Designing a minibinder against a bacterial 2Fe-2S ferredoxin-type protein

The target was a bacterial 2Fe-2S ferredoxin-type domain-containing protein.

Target sequence: MPLISFKKNMPAIEVPAGTVLMTALLEAGLPVASSCDGDGVCAKCKIIIVDGKQNLSAENDTENFLREKNGLSSEVRISCQTRVQGDITIDATYW

Starting binder: SREDMIDRAVEFLSRLKDKYRRDPRRRERLRELARIYLEDHEPEYDESDEEIVEEVVDRLIDMMQ

Here is the predicted structure of the unmutated complex.
């Protein structure tokens, strides 16, 4: 099972492959910013990918739009639009 | 332009049409999402123009028929 590790001192979590990143974090009790509740309209659910970017689903058209509109750097993913396929290490500015 | 903002909002939000097609509360939700889109992504959006949100929502609901 994919392992989500954290740059901060928090326990890693295991999730099924294909799990939506935002859902995994919320179910683990971590706060994820959002105004659109995962509908992919805002860009507030930003997550920094410290390691394992290749282990995430490819960016869809929605994420590409939000990246361009909000000037998001390449290490940031929109967690409501991103599925976990393998091991990653992540961070968020609000943790 | 105002019409261009509506067109862009409808195009972007139309990806949600299948999710909300049968939701009895869809109009309220779509208003909320249209406001978020316009506030976040359209620099010329004037919040006092309450008709623009309804025009976007009307078009989205028509697409769901």
């Amino acid at each position: 099972m994919p392992l989500i590790s954290f740059k901060k001192n928090m326990p890693a979590i295991e999730v099924p492959a294909g799990t939506v990143l935002m859902t995994a974090l919320l179910e683990a009790g971590l706060p994820v910013a959002s105004s659109c509740d995962g509908d992919g309209v805002c860009a507030k659910c930003k997550i920094i990918i410290v390691d394992g970017k290749q282990n995430l689903s490819a960016e869809n058209d929605t994420e590409n739009f939000l990246r361009e509109k909000n000037g998001l750097s390449s290490e940031v993913r929109i967690s409501c639009q991103t599925r976990v396929q393998g091991d990653i290490t992540i961070d968020a500015t609000y943790w | 332009s105002r019409e261009d903002m509506i067109d862009r909002a409808v195009e972007f939000l139309s990806r949600l049409k299948d999710k909300y097609r049968r939701d009895p509360r869809r109009r309220e939700r779509l208003r909320e999402l249209a406001r978020i889109y316009l506030e976040d992504h359209e620099p010329e959006y004037d919040e006092s123009d309450e008709e623009i949100v309804e025009e976007v929502v009307d078009r989205l609901i028509d697409m769901m028929q």

All structures and binding outcomes described here were computed, not measured.

The first step changed binder arginine 15 to glutamine and tyrosine 37 to isoleucine. Arg15 had hydrogen-bonded to the target's Thr62 and the backbone of Asp39 and Gly40, while Tyr37 had rested against target Phe65. When these changes went in, predicted affinity fell, and the starting design remained the incumbent, the best so far. The variant could not be placed reliably on the target, so lost contacts from the shorter side chains were only a possible explanation.

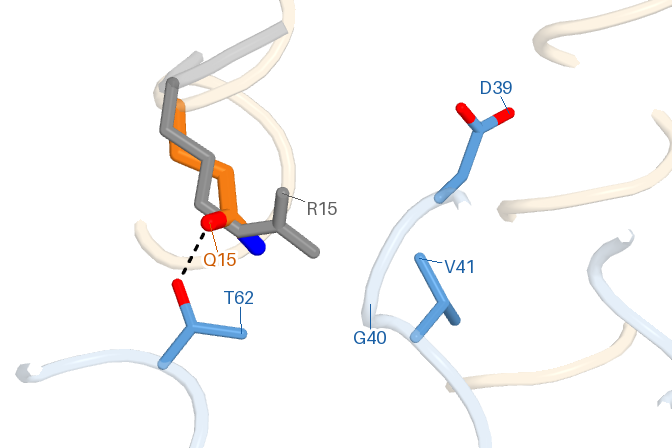
Binder arginine 15 to glutamine near target Asp39, Gly40 and Thr62, with the old side chain gray, the new one orange and target residues blue. Here and below, any dashes link polar atoms that lie close in one sampled model; the text follows the consensus of the predictions, so the two can differ.

The second step changed binder tyrosine 20 to histidine and arginine 29 to asparagine. Tyr20 had hydrogen-bonded to target Asp39, and Arg29 had formed a salt bridge with it and bonded to the target's Cys36 backbone. According to the prediction, the pair made the binder worse at holding the target. No dependable arrangement emerged, but the acidic Asp39 may have been left with poorer partners.

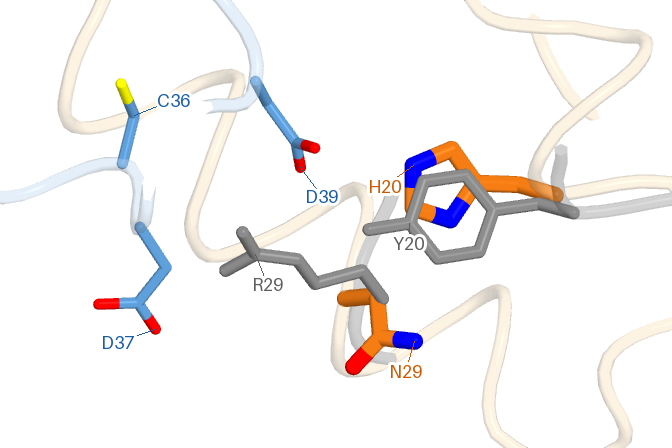
Binder arginine 29 to asparagine and tyrosine 20 to histidine, near target Cys36, Asp37 and Asp39.

The third step changed binder arginine 29 to histidine and leucine 33 to tryptophan. Arg29 had engaged target Cys36 and Asp39, and Leu33 had lain against target Asp39 and Val41. The changes rendered the binder far less potent in predicted binding. Its placement was uncertain, though lost charge and added bulk were both plausible causes.

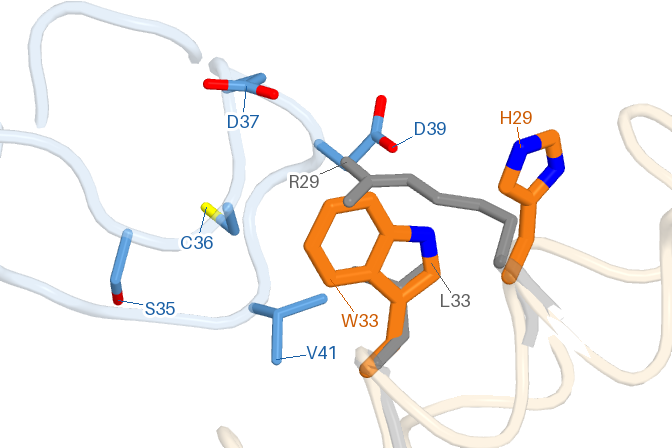
Binder leucine 33 to tryptophan and arginine 29 to histidine, near target Cys36, Asp39 and Val41.

The fourth step changed binder phenylalanine 12 and histidine 41 to tyrosine. Phe12 had touched target Val41, Thr62 and Phe65. His41 had touched target Phe65 and hydrogen-bonded to Lys69 and the Val41 backbone. Once both changes were made, the binder was expected to grip more tightly, and it became the incumbent. Tyr12 kept Phe65 and bonded to the target's Gly40 backbone. Tyr41 kept the Val41 bond, lay against target Phe65, Leu66 and Lys69, and bonded to Asn70. Each ring now combined packing with a new hydrogen bond, which probably helped, though neither could be credited alone.

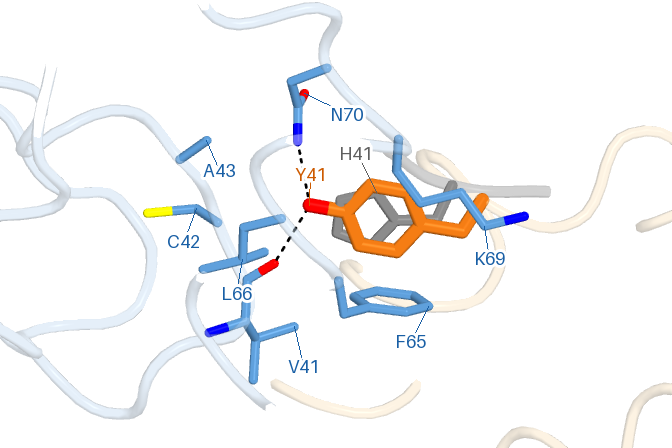
Binder histidine 41 to tyrosine, near target Val41, Phe65, Leu66, Lys69 and Asn70.

The fifth step changed binder leucine 13 to proline. Since the previous step, Leu13 had only grazed target Val41. The variant's affinity was estimated to be far lower than the incumbent's. There was no trustworthy bound structure, but proline lacks the backbone hydrogen a helix needs, so it probably disrupted the binder's first helix.

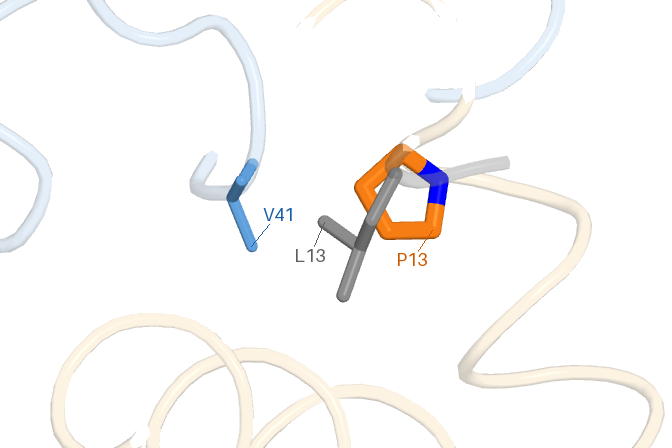
Binder leucine 13 to proline, near target Val41.

The sixth step changed binder isoleucine 36 to leucine and tyrosine 41 to asparagine. Ile36 had sat against target Ser35, Cys36 and Val41, and Tyr41 had linked the target's Val41 to the helix bearing Asn70. With these changes, modelled affinity fell. Leu36 missed Val41, while Asn41 lost both hydrogen bonds and the contact with target Leu66. Poorer fit at either position could have explained the drop.

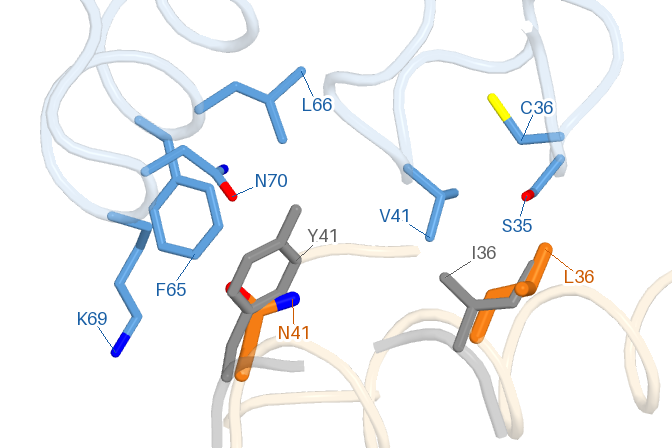
Binder tyrosine 41 to asparagine and isoleucine 36 to leucine, near target Cys36, Val41, Phe65 and Asn70.

The seventh step changed binder arginine 29 to lysine. Arg29 had bonded to the target's Cys36 backbone and paired with Asp39. When lysine went in, predicted affinity rose, and the change was carried forward. Lys29 lacked the backbone bond in this model but formed salt bridges with both target Asp37 and Asp39. Its compact charged tip apparently suited the space between these acids.

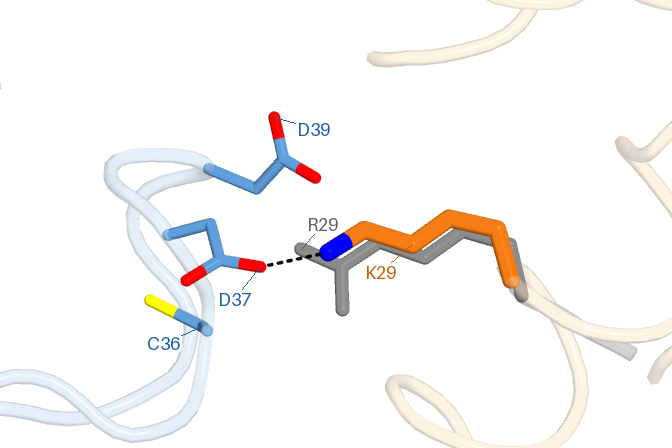
Binder arginine 29 to lysine, near target Cys36, Asp37 and Asp39.

The eighth step changed binder glutamate 11 to arginine and glutamate 32 to glutamine. Neither glutamate had touched the target consistently. By the prediction, the pair made the binder better at holding the target, and both joined the incumbent. Gln32 hydrogen-bonded to the target's Ser35 backbone, whereas Arg11 found no lasting partner. In this incumbent, binder Lys29 also reached the target's Cys36 backbone. The added bonds may have helped, as may a more positive binder facing an acidic loop.

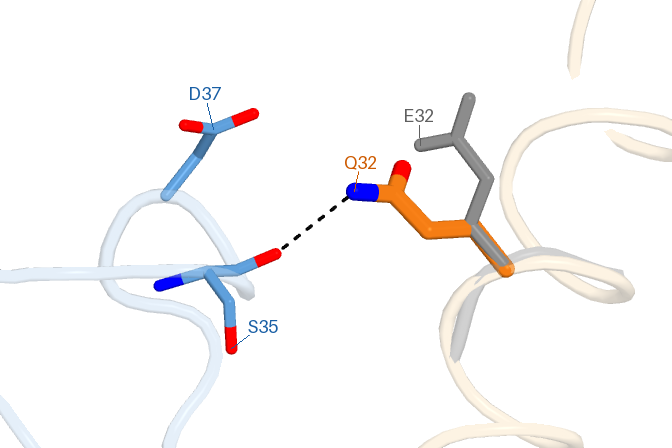
Binder glutamate 32 to glutamine, near target Ser35 and Asp37.

The ninth step changed binder tyrosine 12 to tryptophan and isoleucine 36 to leucine. Tyr12 had engaged target Gly40 and Phe65, and Ile36 had by now covered target Ser35, Cys36, Val41 and Cys42. The changes left the binder far less potent in computed binding. Trp12 touched target Thr62 and Phe65 without bonding to Gly40, and Leu36 lost Val41 and Cys42. Binder Arg15 and Tyr37 also lost packing, suggesting that the altered shapes disturbed their neighbours.

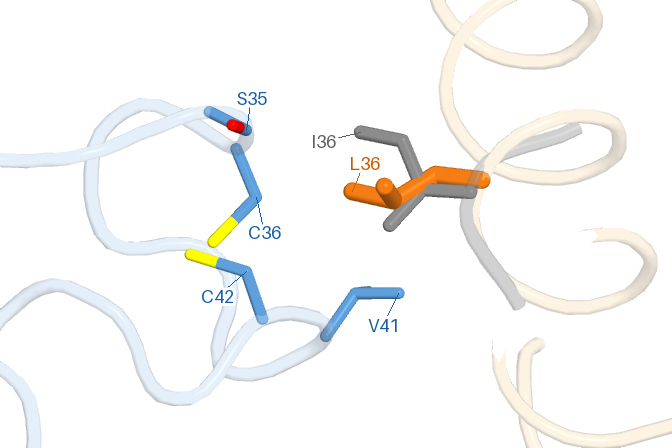
Binder isoleucine 36 to leucine, near target Ser35, Cys36, Val41 and Cys42.

The tenth step changed binder arginine 15 to glutamine and lysine 29 to arginine. Arg15 had bonded to target Asp39, Gly40 and Thr62, and Lys29 to target Cys36, Asp37 and Asp39. Once these changes were made, the binder was expected to grip far more loosely than the incumbent. Gln15 retained only Thr62, Arg29 missed Asp37, and binder Gln32 released target Ser35. The weaker hold on the target's loop was the likely cause.

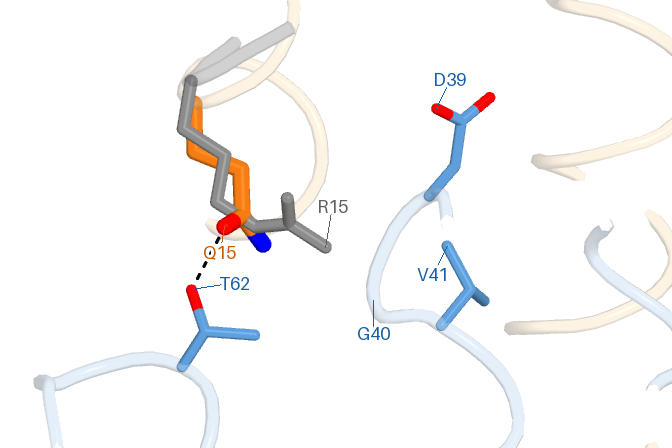
Binder arginine 15 to glutamine, near target Asp39, Gly40 and Thr62.

The eleventh step changed binder tyrosine 12 to glutamate and tyrosine 41 to glutamine. Both tyrosines had bonded to the target's backbone and leaned on its Phe65. This variant's affinity was estimated to be far below the incumbent's. Glu12 lost the bond to target Gly40. Gln41 kept the bonds to target Val41 and Asn70 but none of the packing, hinting that the ring itself mattered. Elsewhere, binder Lys29 and Gln32 lost bonds, and binder Arg8 approached the like-charged target Lys69.

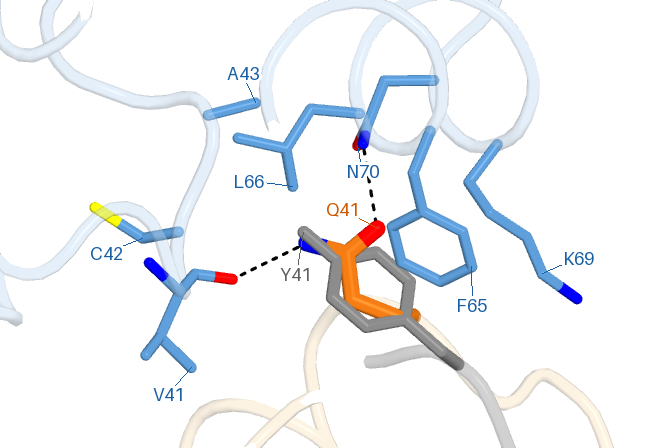
Binder tyrosine 41 to glutamine, near target Val41, Phe65, Lys69 and Asn70.

The twelfth step changed binder tyrosine 12 to histidine and lysine 29 to arginine. Tyr12 had contacted target Gly40 and Phe65, and Lys29 had bridged target Asp37 and Asp39. With this pair, predicted affinity fell sharply. His12 preserved the tyrosine's contacts, but Arg29 again missed Asp37, binder Gln32 again lost target Ser35, and binder Arg15 lost its packing against target Thr62. The repeated losses pointed toward Arg29, without clearing the histidine.

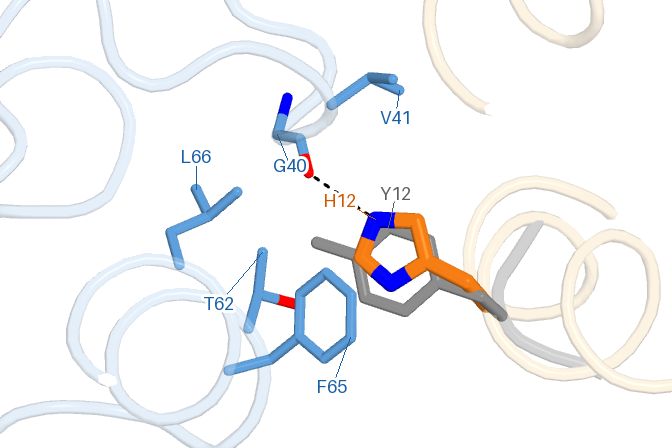
Binder tyrosine 12 to histidine, near target Gly40 and Phe65.

The thirteenth step changed binder lysine 29 to glutamine and isoleucine 36 to glutamate. Lys29 had paired with target Asp37 and Asp39, and Ile36 had nestled against the same loop. When these went in, computed affinity dropped steeply. Gln29 made no persistent contact. Glu36 bonded to target Ser35 and still touched Val41 and Cys42, but binder Arg15 and Gln32 lost bonds. Removing a positive charge and adding a negative one probably suited this acidic loop poorly.

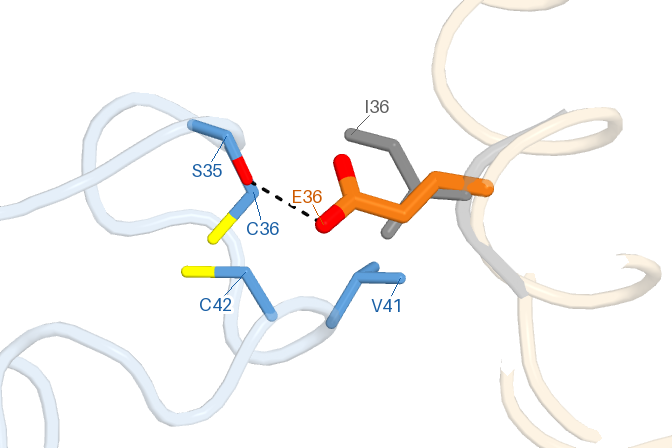
Binder isoleucine 36 to glutamate, near target Ser35, Cys36, Val41 and Cys42.

The fourteenth step changed binder leucine 16 to arginine and tyrosine 20 to phenylalanine. Both had pressed against target Asp39, and Tyr20 had also hydrogen-bonded to it. According to the prediction, the binder became much worse at holding the target. Arg16 took over the bonds to the target's Asp39 and Gly40 backbone from binder Arg15, while Phe20 scarcely reached Asp39. The new arginine seemed merely to displace an existing partner.

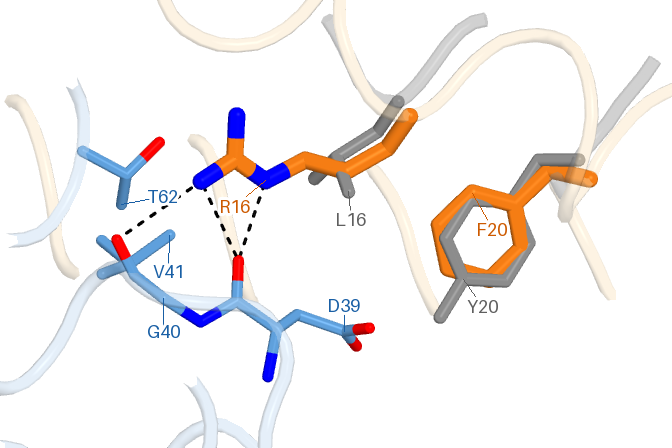
Binder leucine 16 to arginine and tyrosine 20 to phenylalanine, near target Asp39 and Gly40.

The fifteenth step changed binder glutamate 39 to arginine. Glu39 had made no regular contact with the target. The change rendered the binder about equally potent in predicted binding, and it was not kept. Arg39 found no partner either, and binder Arg15 lost only its packing against target Thr62. Positive charge away from the interface apparently offered little here.

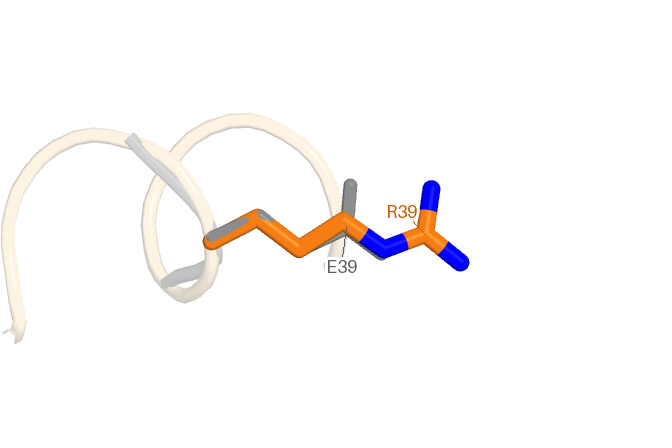
Binder glutamate 39 to arginine, with no target residue near enough to draw.

The sixteenth step changed only binder tyrosine 20 to phenylalanine. Tyr20 had touched and hydrogen-bonded to target Asp39. Once the change was made, the binder was expected to grip much more loosely than the incumbent. Phe20 hardly met Asp39, and binder Lys29 lost its links to target Cys36 and Asp37. This step isolated the hydroxyl, which likely both held Asp39 and steadied the surrounding contacts.

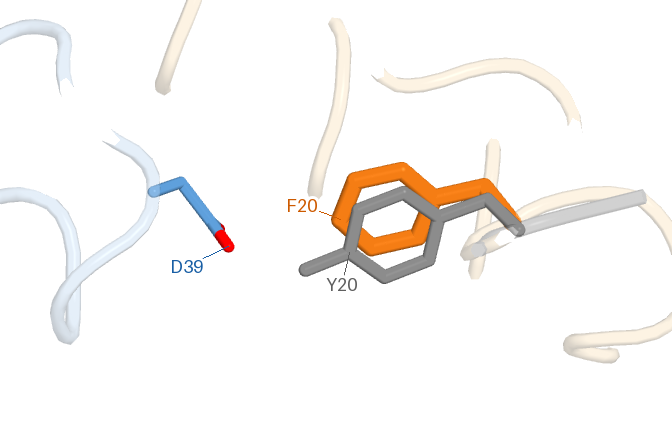
Binder tyrosine 20 to phenylalanine, near target Asp39.

The seventeenth step changed binder tyrosine 20, the same partner of target Asp39, to isoleucine. The variant's estimated affinity was far lower than the incumbent's. Ile20 made no lasting contact, and binder Lys29 lost its bond to target Cys36. As with phenylalanine, the inability to hydrogen-bond to Asp39 was the probable cause.

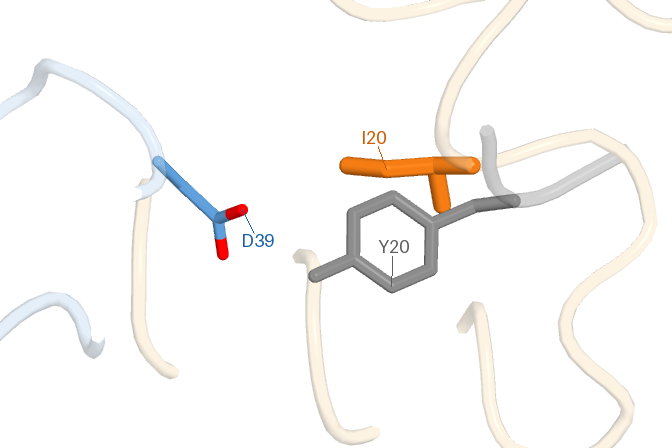
Binder tyrosine 20 to isoleucine, near target Asp39.

The eighteenth step changed binder arginine 15 to threonine. Arg15 had tied target Thr62 to the backbone of Asp39 and Gly40. With threonine, modelled affinity fell sharply. Thr15 kept none of these contacts, presumably because it was too short to reach them.

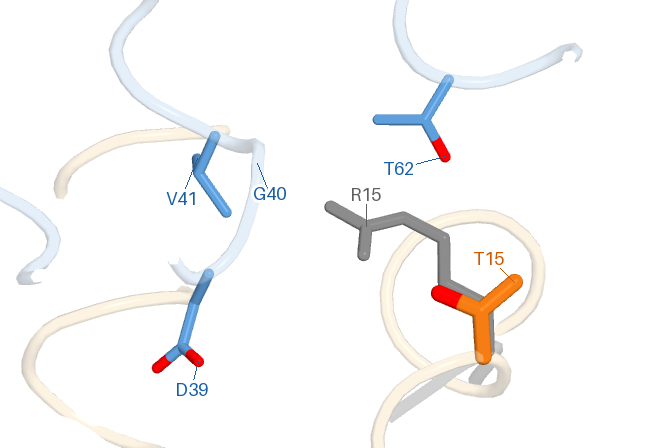
Binder arginine 15 to threonine, near target Asp39, Gly40 and Thr62.

The best design was the incumbent from the eighth step, predicted to bind far better than the start through a confidently modelled interface. It carried glutamate 11 to arginine, phenylalanine 12 to tyrosine, arginine 29 to lysine, glutamate 32 to glutamine and histidine 41 to tyrosine.

Final binder: SREDMIDRAVRYLSRLKDKYRRDPRRREKLRQLARIYLEDYEPEYDESDEEIVEEVVDRLIDMMQ

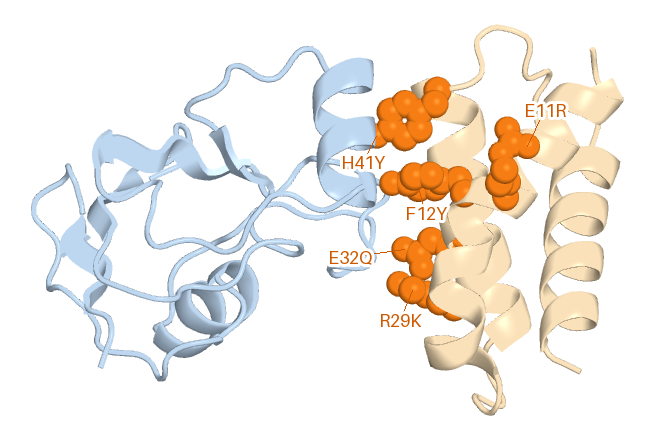
The final complex, with the target pale blue, the binder pale orange and side chains that differ from the start as orange spheres.

The predictions favored a binder that surrounded the target's acidic loop with positive charges and hydrogen-bond donors. On the binder, that meant a long Arg15 reaching the loop's backbone, Lys19 and the Tyr20 hydroxyl meeting target Asp39, and Lys29 bridging target Asp37 and Asp39. Binder Leu16, Leu33 and Ile36 supplied nonpolar packing against the loop, while the rings of Tyr12, Tyr37 and Tyr41 gathered around target Phe65. Tyrosines at binder positions 12 and 41 and glutamine at 32 also bonded to the target's backbone, although their support came only from paired changes.

Among single changes to the binder, the predictions most clearly disfavored proline at 13, a short side chain at 15 and loss of the hydroxyl at 20. Paired changes further suggested keeping the positive charge at 29 and avoiding tryptophan at 12 or 33, arginine at 16, leucine or glutamate at 36, and nonaromatic side chains at 12 or 41.